Scientist: What is the target?

Colleague: An AcrR family transcriptional regulator from Actinomycetes, possibly just one domain of it. The site is mostly helical, with hydrophobic side chains alongside charged and polar ones.

Scientist: Here is the target sequence: MAEEDRRVRRTRRTLHEALIELVLERGYERLTVQDILDRADVGRSTFYAHFRDKEALLLASFDDIRDRLREDIDAAPDRPATLLFEHAYQHQRVYRALCGRQGGSLVIQHVHGLIGDALREQLAVDGVPAEVVAEFHTSGILGLLVWWIDHDFCHGPEWLAGVYRRLAPSTMAS

And the starting design, a 77-residue minibinder: SFDFGFDGYGLGGRSEEEMEALFARTEAEIADDPELQELLEAAKELYEYSKKHPAYRHLSQLFMEFAFLKIAASRSQ

This is the structural model for those sequences.
């Protein structure tokens, strides 16, 4: 029944909201599943029906926002790179903190998924699976981003997008 | 498309008043840490940017949320 599916979606959303609120209040490492259950007013068996642990819940949270971001991104081969590089240039302090040498792998992983999903429909190379083509280009874009952060965002975002285009020839999926 | 069975969540569901309260509370909690204060200021800039620039809305919200998670993680050490 549609009502039962709707209840499942509401429960998952409630758990995710409780997690984010508690992380902001208390920090992630000391947070327990019981803390989440108490905040969300959800039973223990219900939590484990949806998620193995708090890390699975956290990762699922970013998977959802990643999918929403995909709707906003033009799938042209160099548009995801241009969008990312321009945003990073505008917000250098946060990109340095989250994607630089001190940054964790979680942010890079989610941005990787975003770019990869945007490129899968637009690129084709004869004899190469589309997933592999997208992986190559995505890893290249993120490698350029990380290098650029480490070099104080030199030359500006249009230059970096141009470097990507010269290194990664454009191909069209049929 | 969205066949995962739930809607997006996180800070994006908060009202402007709720976000301002969160910024103010967080600022008070990190008053003695200049690096975290700088990161919080960057999160405030992302929030305002997300309201003004629709093409960057979700990317800005994503990075704002990551900034808060990093602040929270740093405080728990």
């Amino acid at each position: 029944m549609a009502e039962e599916d709707r209840r499942v979606r509401r429960t998952r959303r409630t758990l995710h909201e409780a997690l984010i609120e508690l992380v902001l209040e208390r920090g992630y490492e000391r947070l327990t599943v019981q803390d989440i259950l108490d905040r969300a007013d959800v039973g223990r068996s219900t939590f484990y029906a949806h998620f193995r642990d708090k890390e699975a819940l956290l990762l699922a949270s970013f998977d959802d926002i990643r999918d929403r971001l995909r709707e906003d991104i033009d799938a042209a081969p160099d548009r995801p790179a241009t969008l990312l590089f321009e945003h990073a240039y505008q917000h250098q302090r946060v990109y340095r903190a989250l994607c630089g040498r001190q940054g964790g792998s979680l942010v890079i992983q989610h941005v990787h998924g975003l770019i990869g999903d945007a490129l899968r429909e637009q690129l084709a190379v004869d004899g190469v699976p589309a997933e592999v083509v997208a992986e190559f280009h995505t890893s290249g874009i993120l490698g350029l981003l990380v290098w650029w952060i480490d070099h104080d965002f030199c030359h500006g975002p249009e230059w970096l997008a141009g470097v990507y285009r010269r290194l990664a020839p454009s191909t069209m999926a049929s | 498309s969205f066949d995962f069975g739930f809607d997006g969540y996180g800070l994006g569901g908060r009202s402007e008043e709720e976000m301002e309260a969160l910024f103010a509370r967080t600022e008070a909690e990190i008053a003695d840490d200049p690096e975290l204060q700088e990161l919080l200021e960057a999160a405030k800039e992302l929030y305002e940017y997300s309201k003004k620039h629709p093409a960057y809305r979700h990317l800005s919200q994503l990075f704002m949320e990551f900034a808060f998670l990093k602040i929270a993680a740093s405080r728990s050490q």

How should I read the results of mutating the binder?

Colleague: The structures are computed, so every effect on binding is a prediction, not a measurement. Each step is compared with the template, the best design so far.

Scientist: What does leucine 11 to phenylalanine do?

Colleague: The rank is essentially unchanged. This loop leucine has no steady partner. Phenylalanine reaches the target's Ile20, but the binder's Phe63 loses the target's Val107, so the changes may cancel. The template stays.

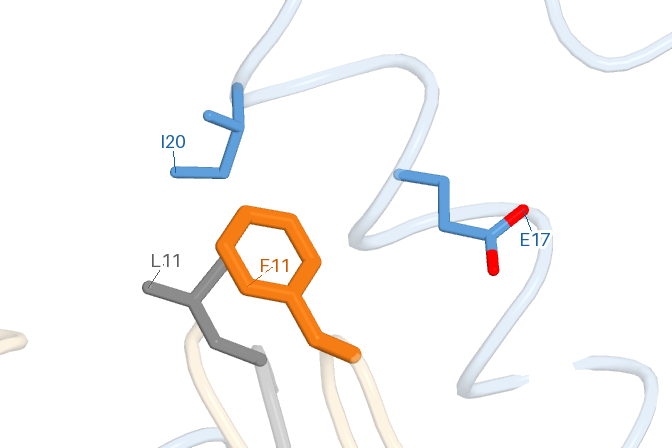
Leucine 11 to phenylalanine near the target's Glu17 and Ile20, with the old side chain gray, the new one orange and target residues blue. Dashes in these pictures mark polar contacts in a single prediction; a bond that most other predictions lack is treated as absent in the text.

Scientist: And phenylalanine 66 to leucine?

Colleague: It scores far below the template and is dropped. From helix 3, the ring lies against the target's Phe62, Leu98, Val107 and His110. With leucine, the binder has no reliable placement, perhaps because this design needs the ring's reach.

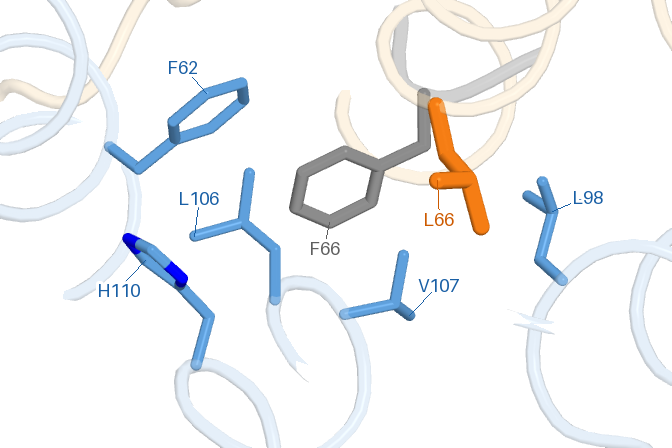
Phenylalanine 66 to leucine, overlaid on the template's pose by the target's Phe62, Leu98, Val107 and His110.

Scientist: Leucine 46 to tyrosine?

Colleague: The modelled interface deteriorates sharply, so leucine stays. It sits in helix 2 against the target's His91 and Val94. The variant has no dependable pose; a larger ring with a hydroxyl may not fit there.

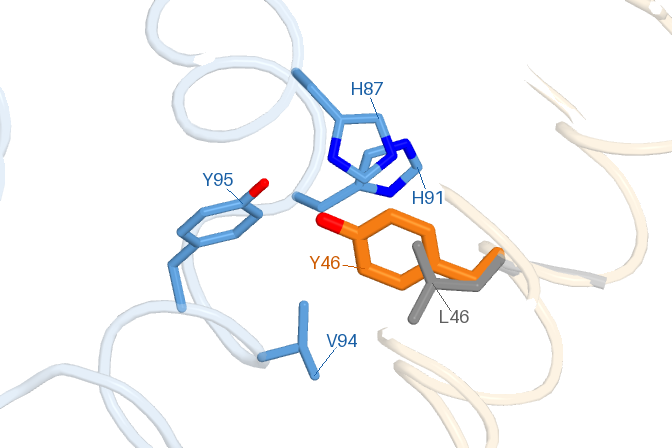
Leucine 46 to tyrosine, overlaid on the template's pose by the target's His91 and Val94.

Scientist: What about glutamate 65 to leucine?

Colleague: That ranks higher and becomes the template. The glutamate, in helix 3, only grazes the target's Ile65, whereas leucine rests against the target's Phe62. An uncharged, oily side chain probably suits those nonpolar neighbours better. The binder's Phe4 and Tyr49 also gain contact with the target's His16 and His87, respectively.

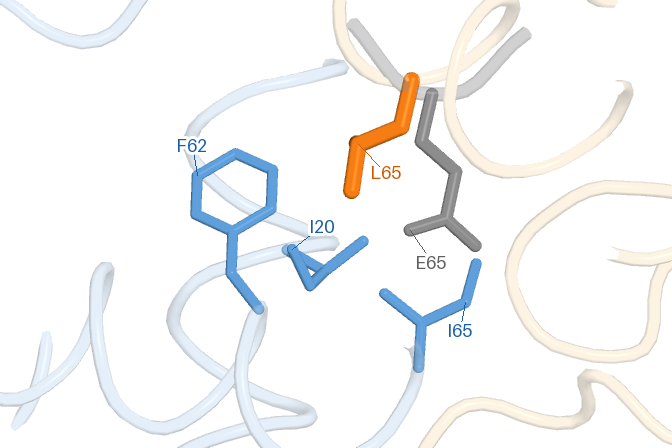
Glutamate 65 to leucine beside the target's Ile20, Phe62 and Ile65.

Scientist: Suppose we combine alanine 42 to serine with lysine 70 to leucine.

Colleague: The pair is inferior by the score and is discarded. In helix 2, serine keeps alanine's contact with the target's Val94. In helix 3, leucine keeps lysine's contact with the target's Leu98 but cannot make its hydrogen bond to the Ala97 backbone. The binder's Leu11 gains the target's Leu24. The lost bond or serine's polarity could be the cost; the two aren't separated.

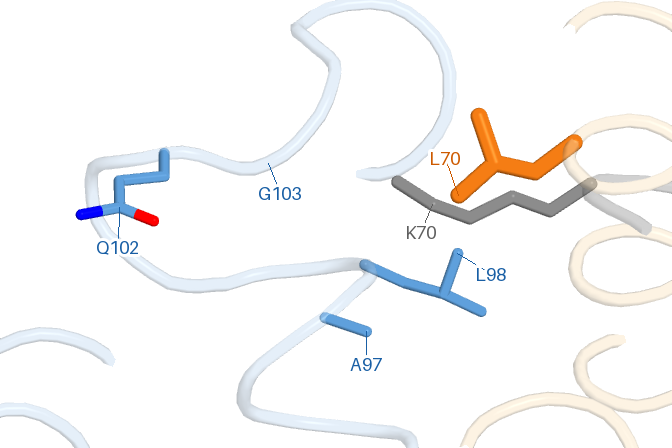
Lysine 70 to leucine near the target's Ala97 and Leu98.

Scientist: How does arginine 14 to methionine fare?

Colleague: The modelled interface improves, and this is the new template. The loop arginine just brushes the target's Leu24, while methionine lies against the target's Glu21. A flexible, uncharged chain may settle more easily on this surface, though the contacts explain little.

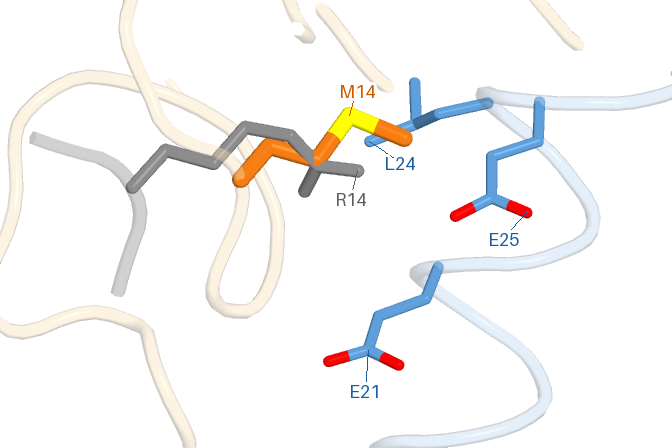
Arginine 14 to methionine by the target's Glu21, Leu24 and Glu25.

Scientist: Arginine 25 to phenylalanine, together with glutamate 45 to glutamine?

Colleague: They rank far lower and aren't kept. The arginine, in helix 1, lightly touches the target's Glu25; the glutamate, in helix 2, skims the target's His91 and Arg93. The variant finds no convincing pose. Both mutations remove a charge near an opposite one, which may matter, but neither can be singled out.

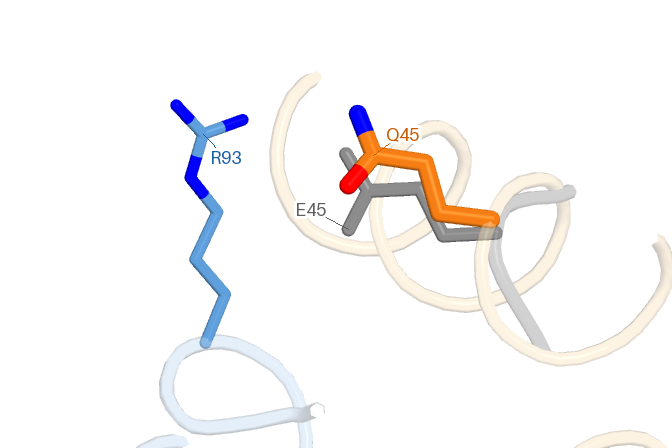
Glutamate 45 to glutamine, overlaid on the template's pose by the target's Arg93.

Scientist: And glycine 5 to alanine with phenylalanine 63 to tyrosine?

Colleague: That scores far below the template, which stands. The loop glycine hardly meets the target's Arg68, but the phenylalanine, in helix 3, nestles among the target's Val94, Tyr95, Leu98, Cys99, Val107 and Val111. The variant's placement is uncertain. Burying a hydroxyl there could be costly, though so could stiffening the loop.

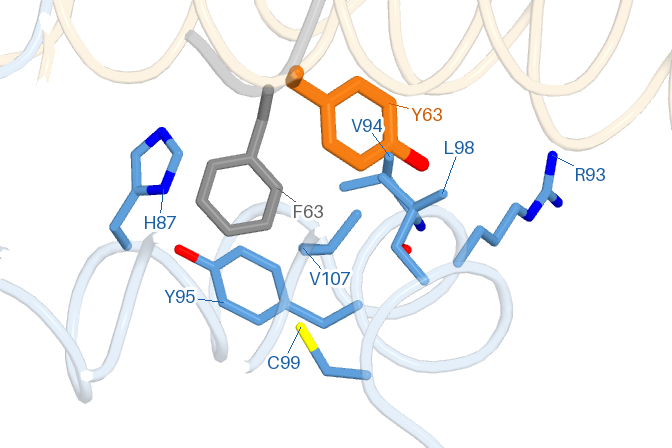
Phenylalanine 63 to tyrosine, overlaid on the template's pose among the target's Val94, Tyr95, Leu98, Cys99 and Val107.

Scientist: Glutamate 41 to threonine?

Colleague: It scores level with the template and isn't adopted. Neither side chain at this helix 2 position steadily touches the target. Elsewhere, the binder's Phe6 gains the target's Asp64, and the binder's Asp7 loses its salt bridge to the target's Arg68.

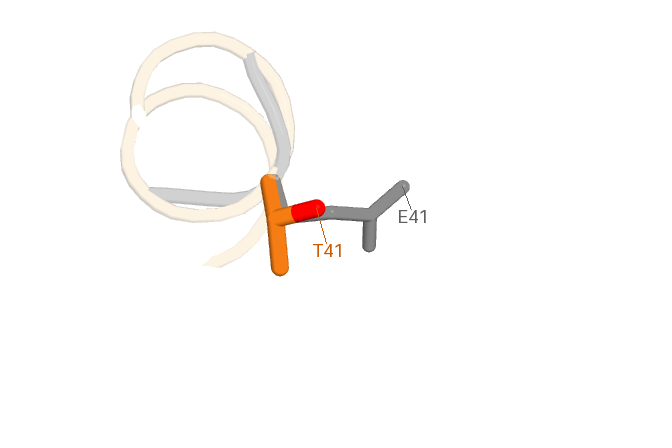
Glutamate 41 to threonine, with no target residue near enough to draw.

Scientist: What of phenylalanine 4 to histidine plus phenylalanine 66 to tyrosine?

Colleague: The result is far inferior by the score, so both are left behind. The binder's Phe4, in a loop, only grazes the target's Arg13, Asp64 and Arg68, while its Phe66 occupies the patch around the target's Phe62 and Val107. No trustworthy pose emerges. That largely hydrophobic patch may reject a hydroxyl, but the histidine could contribute too.

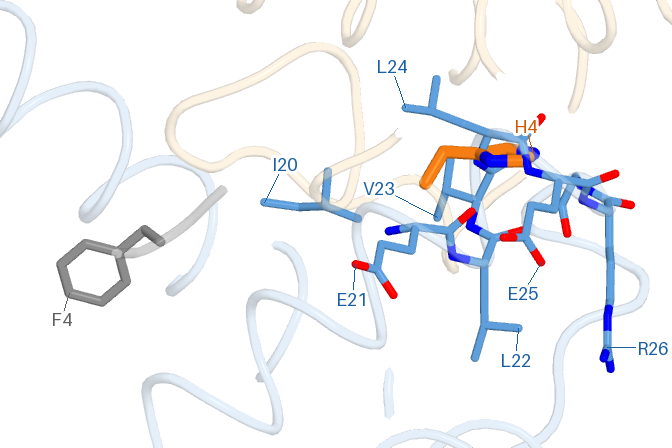
Phenylalanine 4 to histidine, overlaid on the template's pose, with the target's Ile20 through Gly27 drawn.

Scientist: Now tyrosine 49 to tryptophan with phenylalanine 66 to leucine?

Colleague: This scores above the template and replaces it. In helix 2, tryptophan keeps tyrosine's partners, the target's His87, Gln90 and His91, and offers them a broader ring. Leucine retains the target's Phe62 and Val107 but gives up Leu98 and His110. The binder's Leu39 gains the target's Ala97, and the binder's Ala42 gains the target's Arg93. Meanwhile, the binder's Ala42 and Leu46 leave the target's Val94, and its Lys70 loses the backbone hydrogen bond.

Scientist: Yet that leucine ranks far lower on its own.

Colleague: In the starting design, yes. Here it accompanies the binder's Trp49, Leu65 and Met14, any of which might compensate for the missing ring. Neither mutation can take the credit alone.

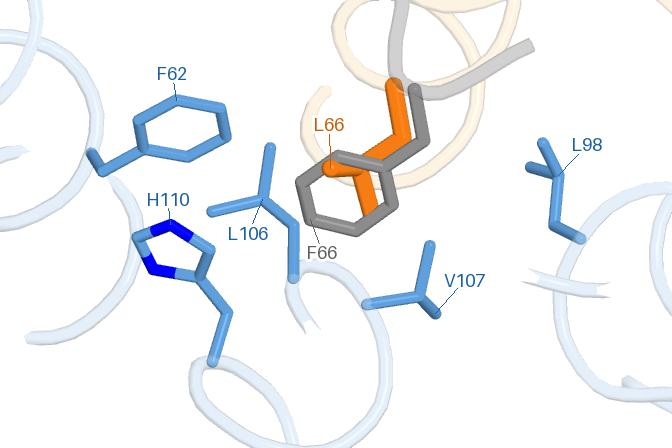
Phenylalanine 66 to leucine beside the target's Phe62, Leu98, Val107 and His110.

Scientist: What happens with glutamate 18 to tyrosine?

Colleague: The modelled interface deteriorates greatly, and glutamate is retained. In helix 1, it sits near the target's like-charged Glu17. Tyrosine removes that pairing but scarcely reaches the target's Glu21, and the pose shifts. The binder's Asp3, Phe6 and Leu69 lose, respectively, a salt bridge to the target's Arg68 and contacts with its Ile65 and Leu58. Those losses may outweigh any relief of repulsion.

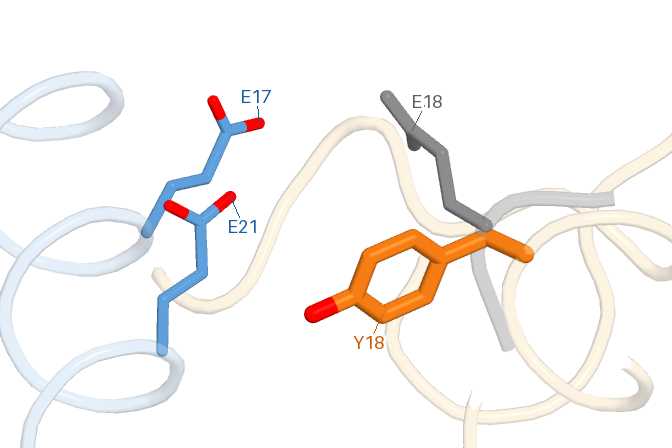
Glutamate 18 to tyrosine near the target's Glu17 and Glu21.

Scientist: Serine 76 to aspartate?

Colleague: It ranks about the same, so the template holds. Serine, in helix 3, brushes the target's Gly27. Aspartate lies along the target's Gly27, Tyr28 and Glu29, hydrogen bonding to the backbone of the latter two. The binder's Arg25 gains a salt bridge to the target's Glu25, and its Lys70 regains the backbone bond. Repulsion between the aspartate and Glu29 may offset all this.

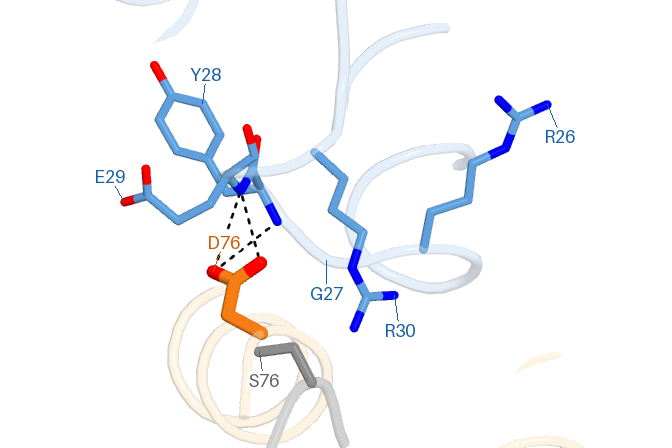
Serine 76 to aspartate beside the target's Gly27, Tyr28 and Glu29.

Scientist: And leucine 65 to alanine?

Colleague: Alanine ranks far lower and is set aside. Leucine covers the target's Phe62, and without it the binder has no reliable pose. Given glutamate's result too, this position seems to need hydrophobic bulk, beyond simply lacking a charge.

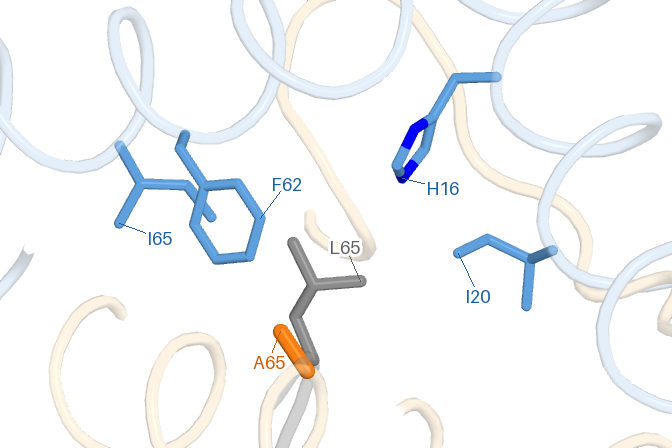
Leucine 65 to alanine, overlaid on the template's pose by the target's Ile20, Phe62 and Ile65.

Scientist: How about aspartate 7 to serine?

Colleague: The score hardly moves, and the template is unchanged. This loop aspartate only skims the target's Arg68, and serine has no steady contact, so little seems to be at stake.

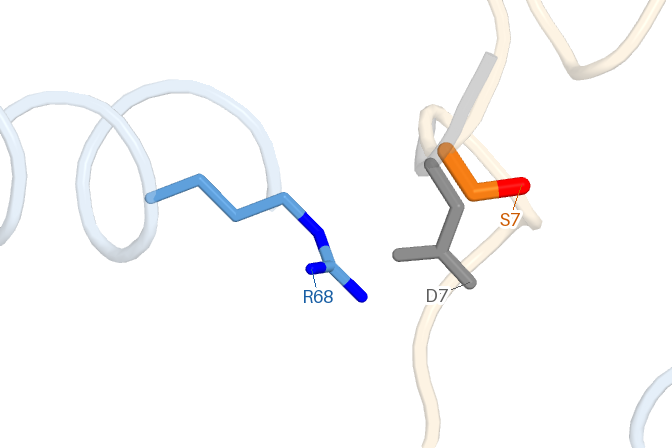
Aspartate 7 to serine near the target's Arg68.

Scientist: Which design is best overall?

Colleague: The one carrying glutamate 65 to leucine, arginine 14 to methionine, tyrosine 49 to tryptophan and phenylalanine 66 to leucine. It scores far above the start, with a confidently predicted interface.

Its sequence is: SFDFGFDGYGLGGMSEEEMEALFARTEAEIADDPELQELLEAAKELYEWSKKHPAYRHLSQLFMLLAFLKIAASRSQ

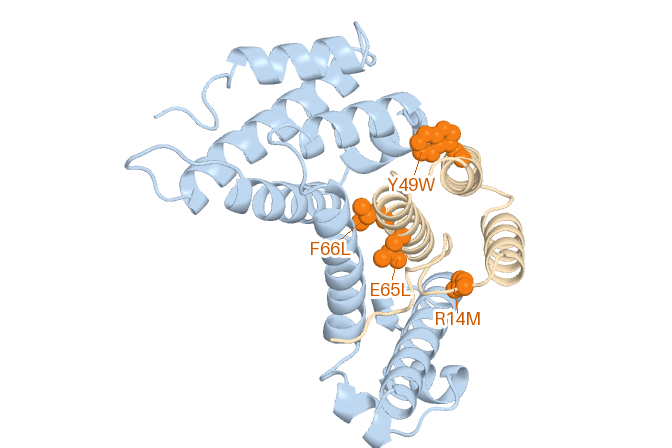
The final complex, with the target pale blue, the binder pale orange and side chains that differ from the start as orange spheres.

Scientist: So what does this target want from a binder?

Colleague: The predictions favor a hydrophobic face on helix 3. The binder's Leu62, Leu65, Leu66 and Leu69 gather around the target's Phe62, and its Phe63 sits among the target's Val94, Tyr95, Leu98, Cys99 and Val111. On helix 2, they favor leucine at 46 and a broad aromatic at 49, both beside the target's His91. At binder position 14 they prefer methionine, which ends up against the target's Ile20.

Polar contacts complete the modelled interface. The binder's Glu38 and Glu45 pair with the target's Arg93, and its Asp3 with the target's Arg68. The binder's Tyr56, His58 and Ser60 hydrogen bond to the target's Glu86, Asp72 and His87, respectively.

In the binder, the predictions argue against glutamate or alanine at 65, tyrosine at 18 or 46 and, less certainly, tyrosine at 63 or 66. Leucine at 66 is favored only alongside the other retained mutations, and added contacts at the edge do not by themselves raise predicted binding.